Biochemist: What is the target, and where does the binder sit on it?

Structural biologist: It is a REP-associated tyrosine transposase from Cypionkella sp., or possibly one domain of it. The site combines a helical stretch near the N-terminus, where nonpolar and charged side chains mingle, with a largely hydrophobic loop region near the C-terminus.

Biochemist: The target sequence is: MEQSPLTSVYFTVALRHAGDDLLVLELPRLRAAMQLTQGELAFVMPAWVVLPDHLHCIWQLPAGDADFTTRWRRIMRRFDVSLPKGPRRLAQIMGGERGIWAQDFLAEPIGSTGAMAQRMADLAQDPARHGLVEDAADWPFSSFARRGDLALA

The starting binder is a nanobody: EVQLVESGGGLVQAGGSLRLSCAASGFTFSTNYFYWYRQAPGKEREWVAAILLFDYTKYADSVKGRFTISRDNSKNTVYLQMNSLKPEDTAVYYCNVLVPDPVSGVDEYWGQGTQVTVSS

The two are predicted to dock like this:
């Protein structure tokens, strides 16, 4: 019996308004959105980092079911619906904006062991690259965190 | 049953300090994220402070440098230390927690609130 290989994809997903810290502030809602979606449409997430206004992650998707667009749409809608109502959210709606997410997200297939290693290194260093911490391992919202046993999904 | 009970509110002069407490029960305290919100009369409820994973904290700009959120896992209690209080801090302060749930993903719970009044 031959088992099909998994499809690995690197993602960058961002809020529409740079400088927002919503993803970190509302991380329990993002986690819930990911976990509920994962129960419906399978994926494995071996690496992730959540920054205040964007996230990076790597998914491994089943061969024959690599529809990451549907997965992200469900995650984003669940997160949006779960957010506390307040003046900022109302102003975003009244300003004619559609949701809180950037219109597009980056999805880049990972086709080699070398590409995987490079993307892992990029994720690990991203909090320090953004100046959030001096040592990237001190950023708690990451699968690479020194004190991290948090699972995002 | 999840319960959150706020205490420590009262009347204080501008420039003064108060410490609010939120006693929590009915869930695993140490693995959850806690928030303080406040609501002034005639205004929308607004977020004030959060204590997240590994005691990482976030604050609304209006309270940065004056308020400090903390928790004591041994007492199942979250605190809000409020210093340099201003009349605009007058509000009912609410404790809020997000508790993981296998069906809904996450459930949100609120305390009944405690009144803080800052006089000039």
């Amino acid at each position: 019996m031959e088992q099909s290989p998994l499809t690995s994809v690197y993602f960058t997903v961002a809020l529409r308004h740079a400088g927002d810290d919503l993803l970190v502030l509302e991380l329990p809602r993002l986690r819930a959105a990911m976990q509920l979606t994962q129960g419906e449409l399978a994926f494995v997430m071996p690496a992730w980092v959540v920054l205040p206004d964007h996230l990076h992650c790597i998914w491994q998707l089943p061969a024959g079911d690599a529809d990451f667009t549907t997965r992200w749409r469900r995650i984003m809608r669940r997160f949006d619906v779960s957010l506390p109502k307040g003046p900022r959210r109302l102003a975003q709606i009244m300003g004619g904006e559609r949701g809180i997410w950037a219109q597009d997200f980056l999805a880049e297939p990972i086709g080699s062991t070398g590409a995987m290693a490079q993307r892992m290194a990029d994720l690990a260093q991203d909090p320090a690259r953004h100046g959030l911490v001096e040592d990237a391992a001190d950023w708690p919202f990451s699968s690479f965190a020194r004190r991290g046993d948090l699972a995002l999904a | 049953e999840v319960q959150l009970v706020e205490s420590g509110g009262g009347l204080v002069q501008a420039g003064g300090s108060l410490r609010l407490s939120c006693a929590a029960s009915g869930f695993t305290f140490s693995t959850n994220y806690f928030y303080w919100y406040r609501q002034a009369p005639g205004k929308e409820r607004e977020w004030v402070a959060a204590i997240l994973l590994f005691d990482y904290t976030k604050y609304a700009d209006s309270v940065k440098g004056r308020f400090t959120i903390s928790r004591d896992n041994s007492k199942n209690t979250v605190y809000l230390q409020m210093n340099s209080l201003k009349p605009e801090d007058t509000a009912v302060y609410y404790c809020n927690v997000l508790v993981p749930d296998p069906v809904s993903g996450v459930d949100e719970y609120w305390g009944q609130g405690t009144q803080v009044t800052v006089s000039s």

Numbering runs sequentially along each chain, with no antibody scheme. What holds the two together?

Structural biologist: Every structure and outcome here is predicted, and none is measured. The binder's CDR1 puts Y33 against target P28, while Y35 hydrogen-bonds to the backbone of target L25, a residue that framework W47 also touches. In CDR2, L52, L53, F54 and Y56 cover the patch around target F141, and K58 forms a salt bridge with target D21. In CDR3, L98 and V106 lie along the helix, and E108 pairs with target R29.

Biochemist: With that as the running best, what do the binder changes Y33R and Y56F do together?

Structural biologist: The design is a far poorer predicted binder, and neither change is kept. Originally Y33 rests on target P28, and Y56 on target W139 and F141. The variant cannot be placed reliably, so there are no new contacts to read. A charged arginine may suit that nonpolar spot badly, but I cannot separate its effect from the hydroxyl lost at 56.

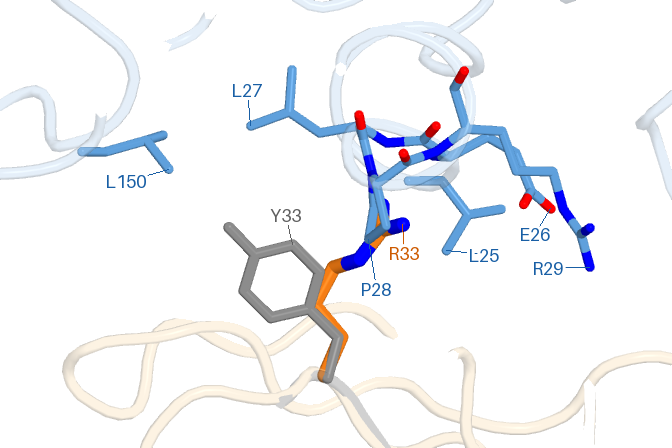
Y33R laid onto the earlier design's pose near target L25, P28 and R29, with the old side chain gray, the new one orange and target residues blue. These views use one predicted model apiece and draw its polar contacts as dashes; the text follows the consensus of the predictions, so the two can differ.

Biochemist: What about V106L in CDR3?

Structural biologist: The modelled interface improves, and this becomes the running best. Valine touches target A32, whereas leucine reaches P28 and R29. Its extra length probably covers the proline ring and the arginine's hydrocarbon stem better. The gain comes even though binder E44 loses contact with target P87.

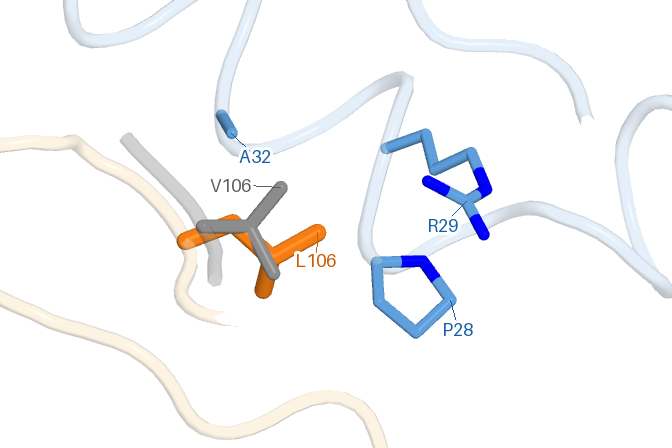
V106L with target P28, R29 and A32.

Biochemist: And P100F, in the same loop?

Structural biologist: The modelled interaction gets weaker, so proline stays. P100 only grazes target R31, while phenylalanine lies against R31 and Q35. The added contact doesn't explain the loss; perhaps proline's rigidity helps shape the loop in this design.

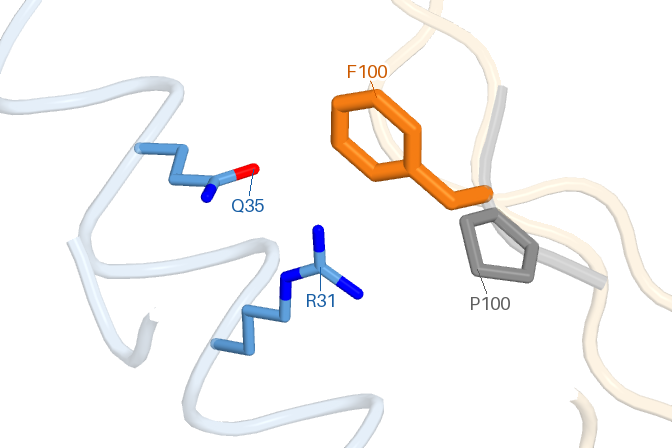
P100F with target R31 and Q35.

Biochemist: What happens with L98Q?

Structural biologist: It gives a poorer predicted binder and is dropped. Leucine in this CDR3 position touches target P28 and R29, but glutamine keeps only P28. A polar amide is probably a worse match for their nonpolar surfaces.

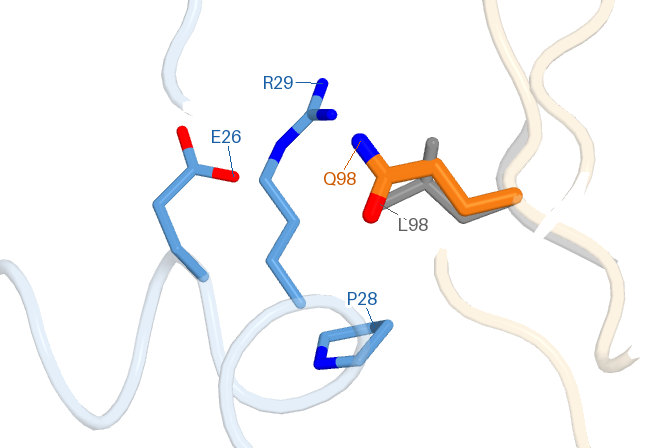
L98Q with target E26, P28 and R29.

Biochemist: How does Y33F fare in CDR1?

Structural biologist: The modelled interaction gets stronger, and Y33F joins V106L in the running best. Tyrosine contacts target P28, while phenylalanine also meets L27 and F141. Only a hydroxyl is removed, which suggests that the ring settles into these hydrophobic surroundings more easily without a polar tip.

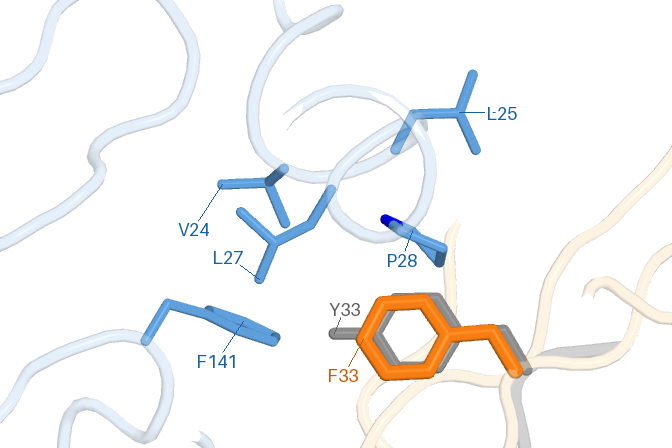
Y33F with target L27, P28 and F141.

Biochemist: What does S104N do in CDR3?

Structural biologist: The modelled interface is about as good as before, and serine is retained. Either side chain merely brushes target L36, so exchanging these small polar residues probably has little to act on.

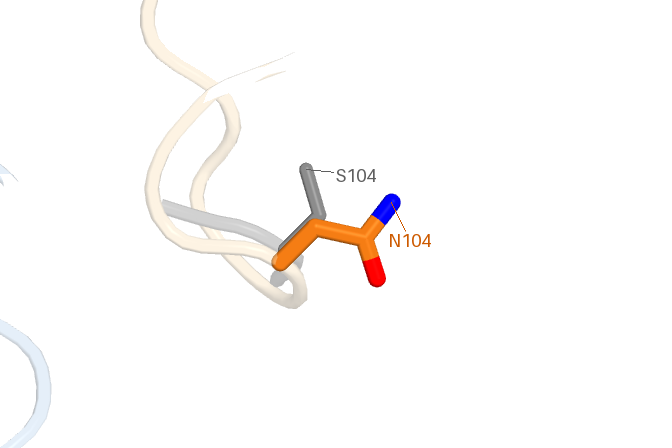
S104N, with no target residue near enough to be drawn.

Biochemist: Suppose K58G is combined with P100F?

Structural biologist: The modelled interface deteriorates, and the running best stands. In CDR2, glycine gives up lysine's packing and salt bridge with target D21 and only skims L25. F100 again replaces a faint touch on target R31 with fuller contact to R31 and Q35. Losing the charge pair is a plausible cost, but either change could be responsible.

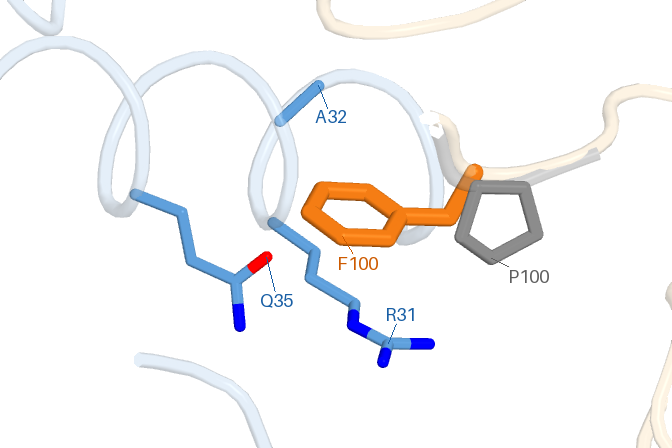
P100F with target R31, A32 and Q35.

Biochemist: And F54S with E108D?

Structural biologist: That design is a poorer predicted binder, so both are set aside. In CDR2, F54 spreads over target P140, R147 and G148, whereas serine offers a hydrogen bond to R147. D108 preserves the salt bridge to target R29, and binder L53 picks up target P140. I suspect the missing aromatic surface, though the shorter acid may also matter.

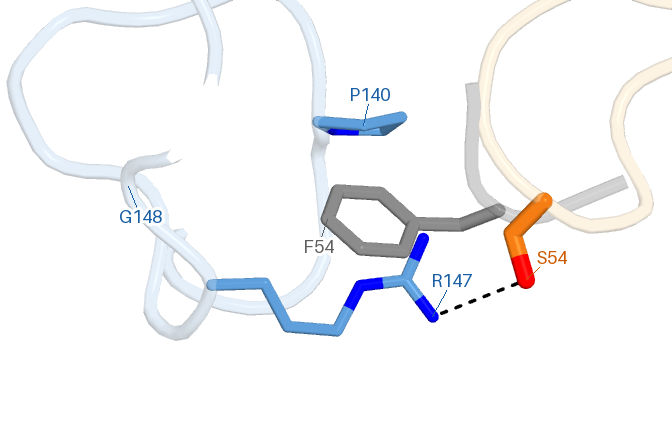
F54S with target P140, R147 and G148.

Biochemist: What comes of T31S together with K58R?

Structural biologist: The modelled interaction is essentially unchanged, and neither is carried forward. CDR1 position 31 has no consistent target contact with either residue. Arginine at 58 loses lysine's packing against target D21 but keeps the salt bridge, which suggests that the positive charge is what counts there.

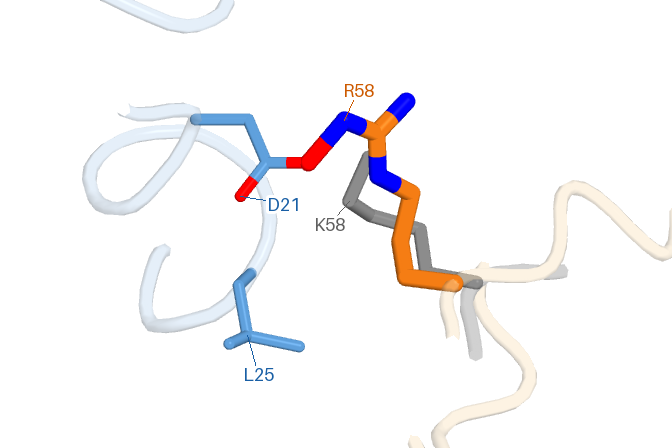
K58R with target D21 and L25.

Biochemist: How about N32D with P100F?

Structural biologist: This is a better predicted binder, and both changes enter the running best. Where proline hardly reaches target R31, phenylalanine now sits against P28, R31 and L150, spanning the helix and the C-terminal region. Binder L53 trades target L150 for P140. CDR1 position 32 makes no lasting target contact before or after.

Biochemist: Why would the same phenylalanine behave differently?

Structural biologist: In the earlier designs it lies toward target Q35, and this new placement may fit better. D32 might influence the loops indirectly, or complement the charge of target R31 from a distance. But P100F never appears alone in a design with both F33 and K58, so neither change can take the credit.

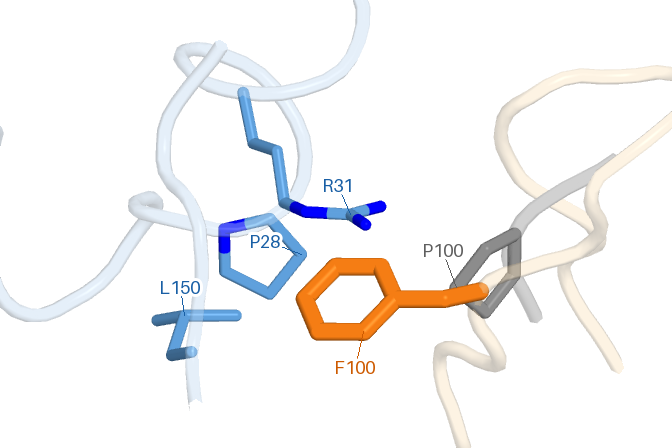
P100F with target P28, R31 and L150.

Biochemist: What is the effect of F33G?

Structural biologist: The modelled interaction gets much weaker, so F33 stays. Its contact with target P28 disappears with glycine. Binder F100 also loses P28, and L53 leaves target P140 and F141 for L150. A new salt bridge from binder D32 to target R31 does not compensate. The ring seems to support its neighbours as well as touching the target.

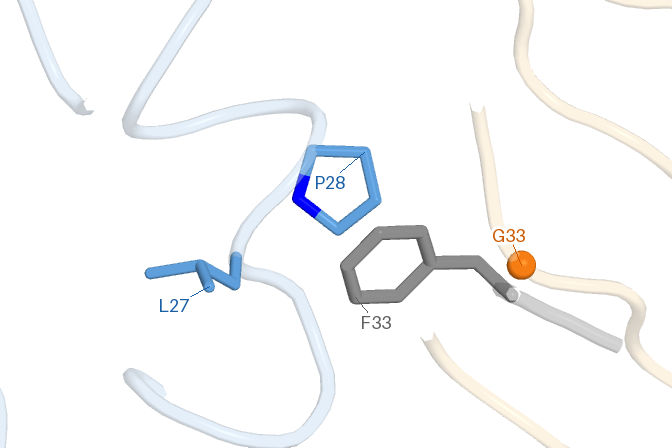
F33G with target L27 and P28.

Biochemist: And F33Y, restoring the starting residue?

Structural biologist: The modelled interface deteriorates sharply, and the reversal is discarded. Tyrosine touches target P28 just as phenylalanine does, but the binder shifts: L53 loses target P140, and F100 loses target P28 and L150. Accommodating the hydroxyl apparently disturbs the surrounding packing.

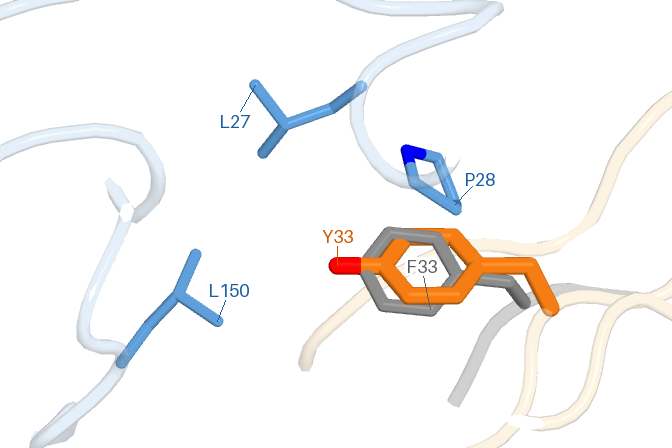
F33Y with target L27, P28 and L150.

Biochemist: What about F33L?

Structural biologist: It makes a far poorer predicted binder, and phenylalanine remains. F33 rests on target P28, but the leucine design has no dependable placement to compare. I infer that being hydrophobic is not enough here, and that the ring's size or flat shape matters.

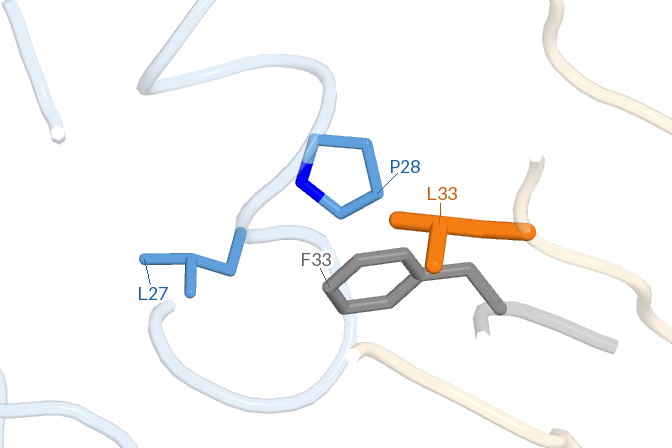
F33L with target L27 and P28.

Biochemist: How do L98W and L106W fare together in CDR3?

Structural biologist: The modelled interaction gets far weaker, so both leucines are kept. W98 touches target P28 and R29, as leucine does. L106, which by now covers target P28, R29 and A32, gives way to a tryptophan against P28 and R31, and binder F100 loses P28. The bulky rings may crowd the helix, though their separate effects are unknown.

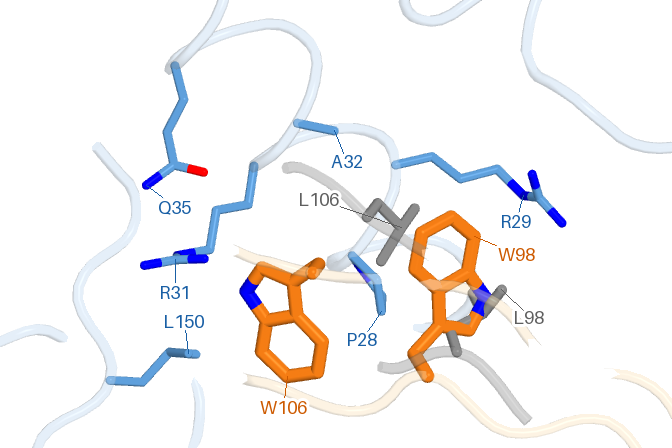
L98W and L106W with target P28, R29, R31 and A32.

Biochemist: What does L53W do in CDR2?

Structural biologist: The modelled interface deteriorates, leaving the running best as it is. Leucine contacts target P140 and F141, while tryptophan contacts L27, F141 and L150. Binder K58 gains target L25, but Y56 loses target V24 and F100 loses target L150. Tryptophan may be competing with F100 for the same surface.

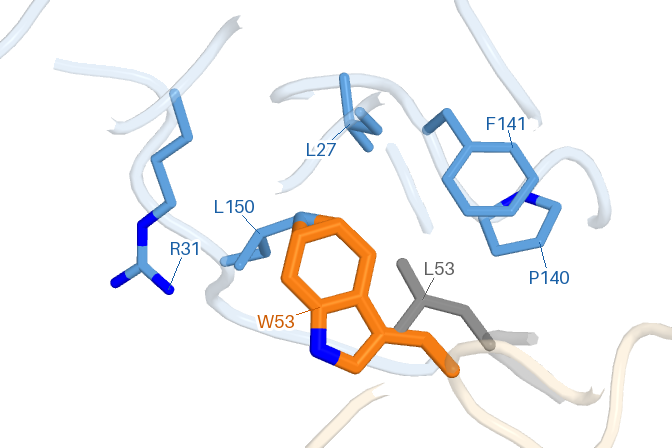
L53W with target L27, P140, F141 and L150.

Biochemist: And L98F?

Structural biologist: The design is a poorer predicted binder, so leucine stays. Both residues touch target P28 and R29, so the contacts don't explain the difference. Taken with the glutamine and tryptophan designs, it suggests that this position suits a moderately sized aliphatic side chain.

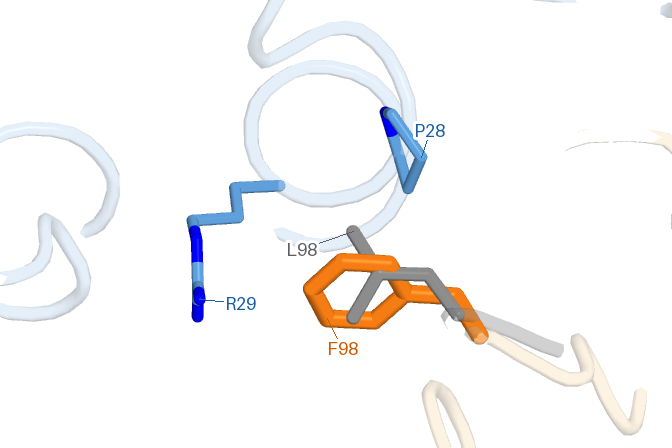
L98F with target P28 and R29.

Biochemist: Which design is best overall?

Structural biologist: The one carrying N32D, Y33F, P100F and V106L. It is a far better predicted binder than the start, and its interface is modelled with confidence. Its sequence is: EVQLVESGGGLVQAGGSLRLSCAASGFTFSTDFFYWYRQAPGKEREWVAAILLFDYTKYADSVKGRFTISRDNSKNTVYLQMNSLKPEDTAVYYCNVLVFDPVSGLDEYWGQGTQVTVSS

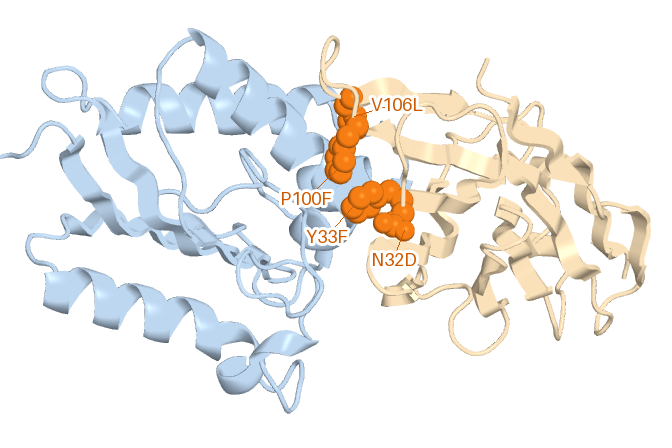
The whole final complex, with the target pale blue, the binder pale orange and the side chains that differ from the start as orange spheres.

Biochemist: So what does this target want from a binder?

Structural biologist: The predictions favor closely fitted hydrophobic side chains around target P28: phenylalanine at binder position 33, where every alternative tried does worse, and leucines at 98 and 106. Phenylalanine at 100 is favored in the company of D32 and F33, where it reaches target P28 and L150.

On the patch around target P140 and F141, the favored design keeps leucines at 52 and 53 and aromatic rings at 54 and 56. It pairs a positive residue at 58 with target D21, and glutamate at 108 with target R29. Binder Y35 and W47 hold target L25, although they, like L52, are never varied. Positions 31 and 104 tolerate the conservative changes tried.

The predictions disfavor adding a hydroxyl or losing the ring at 33, polar or aromatic replacements at 98, and tryptophan at 53. With less certainty, because the changes come in pairs, they also disfavor serine at 54, glycine at 58 and tryptophan at 106. Extra bulk appears to help only where it fits alongside the neighbouring side chains.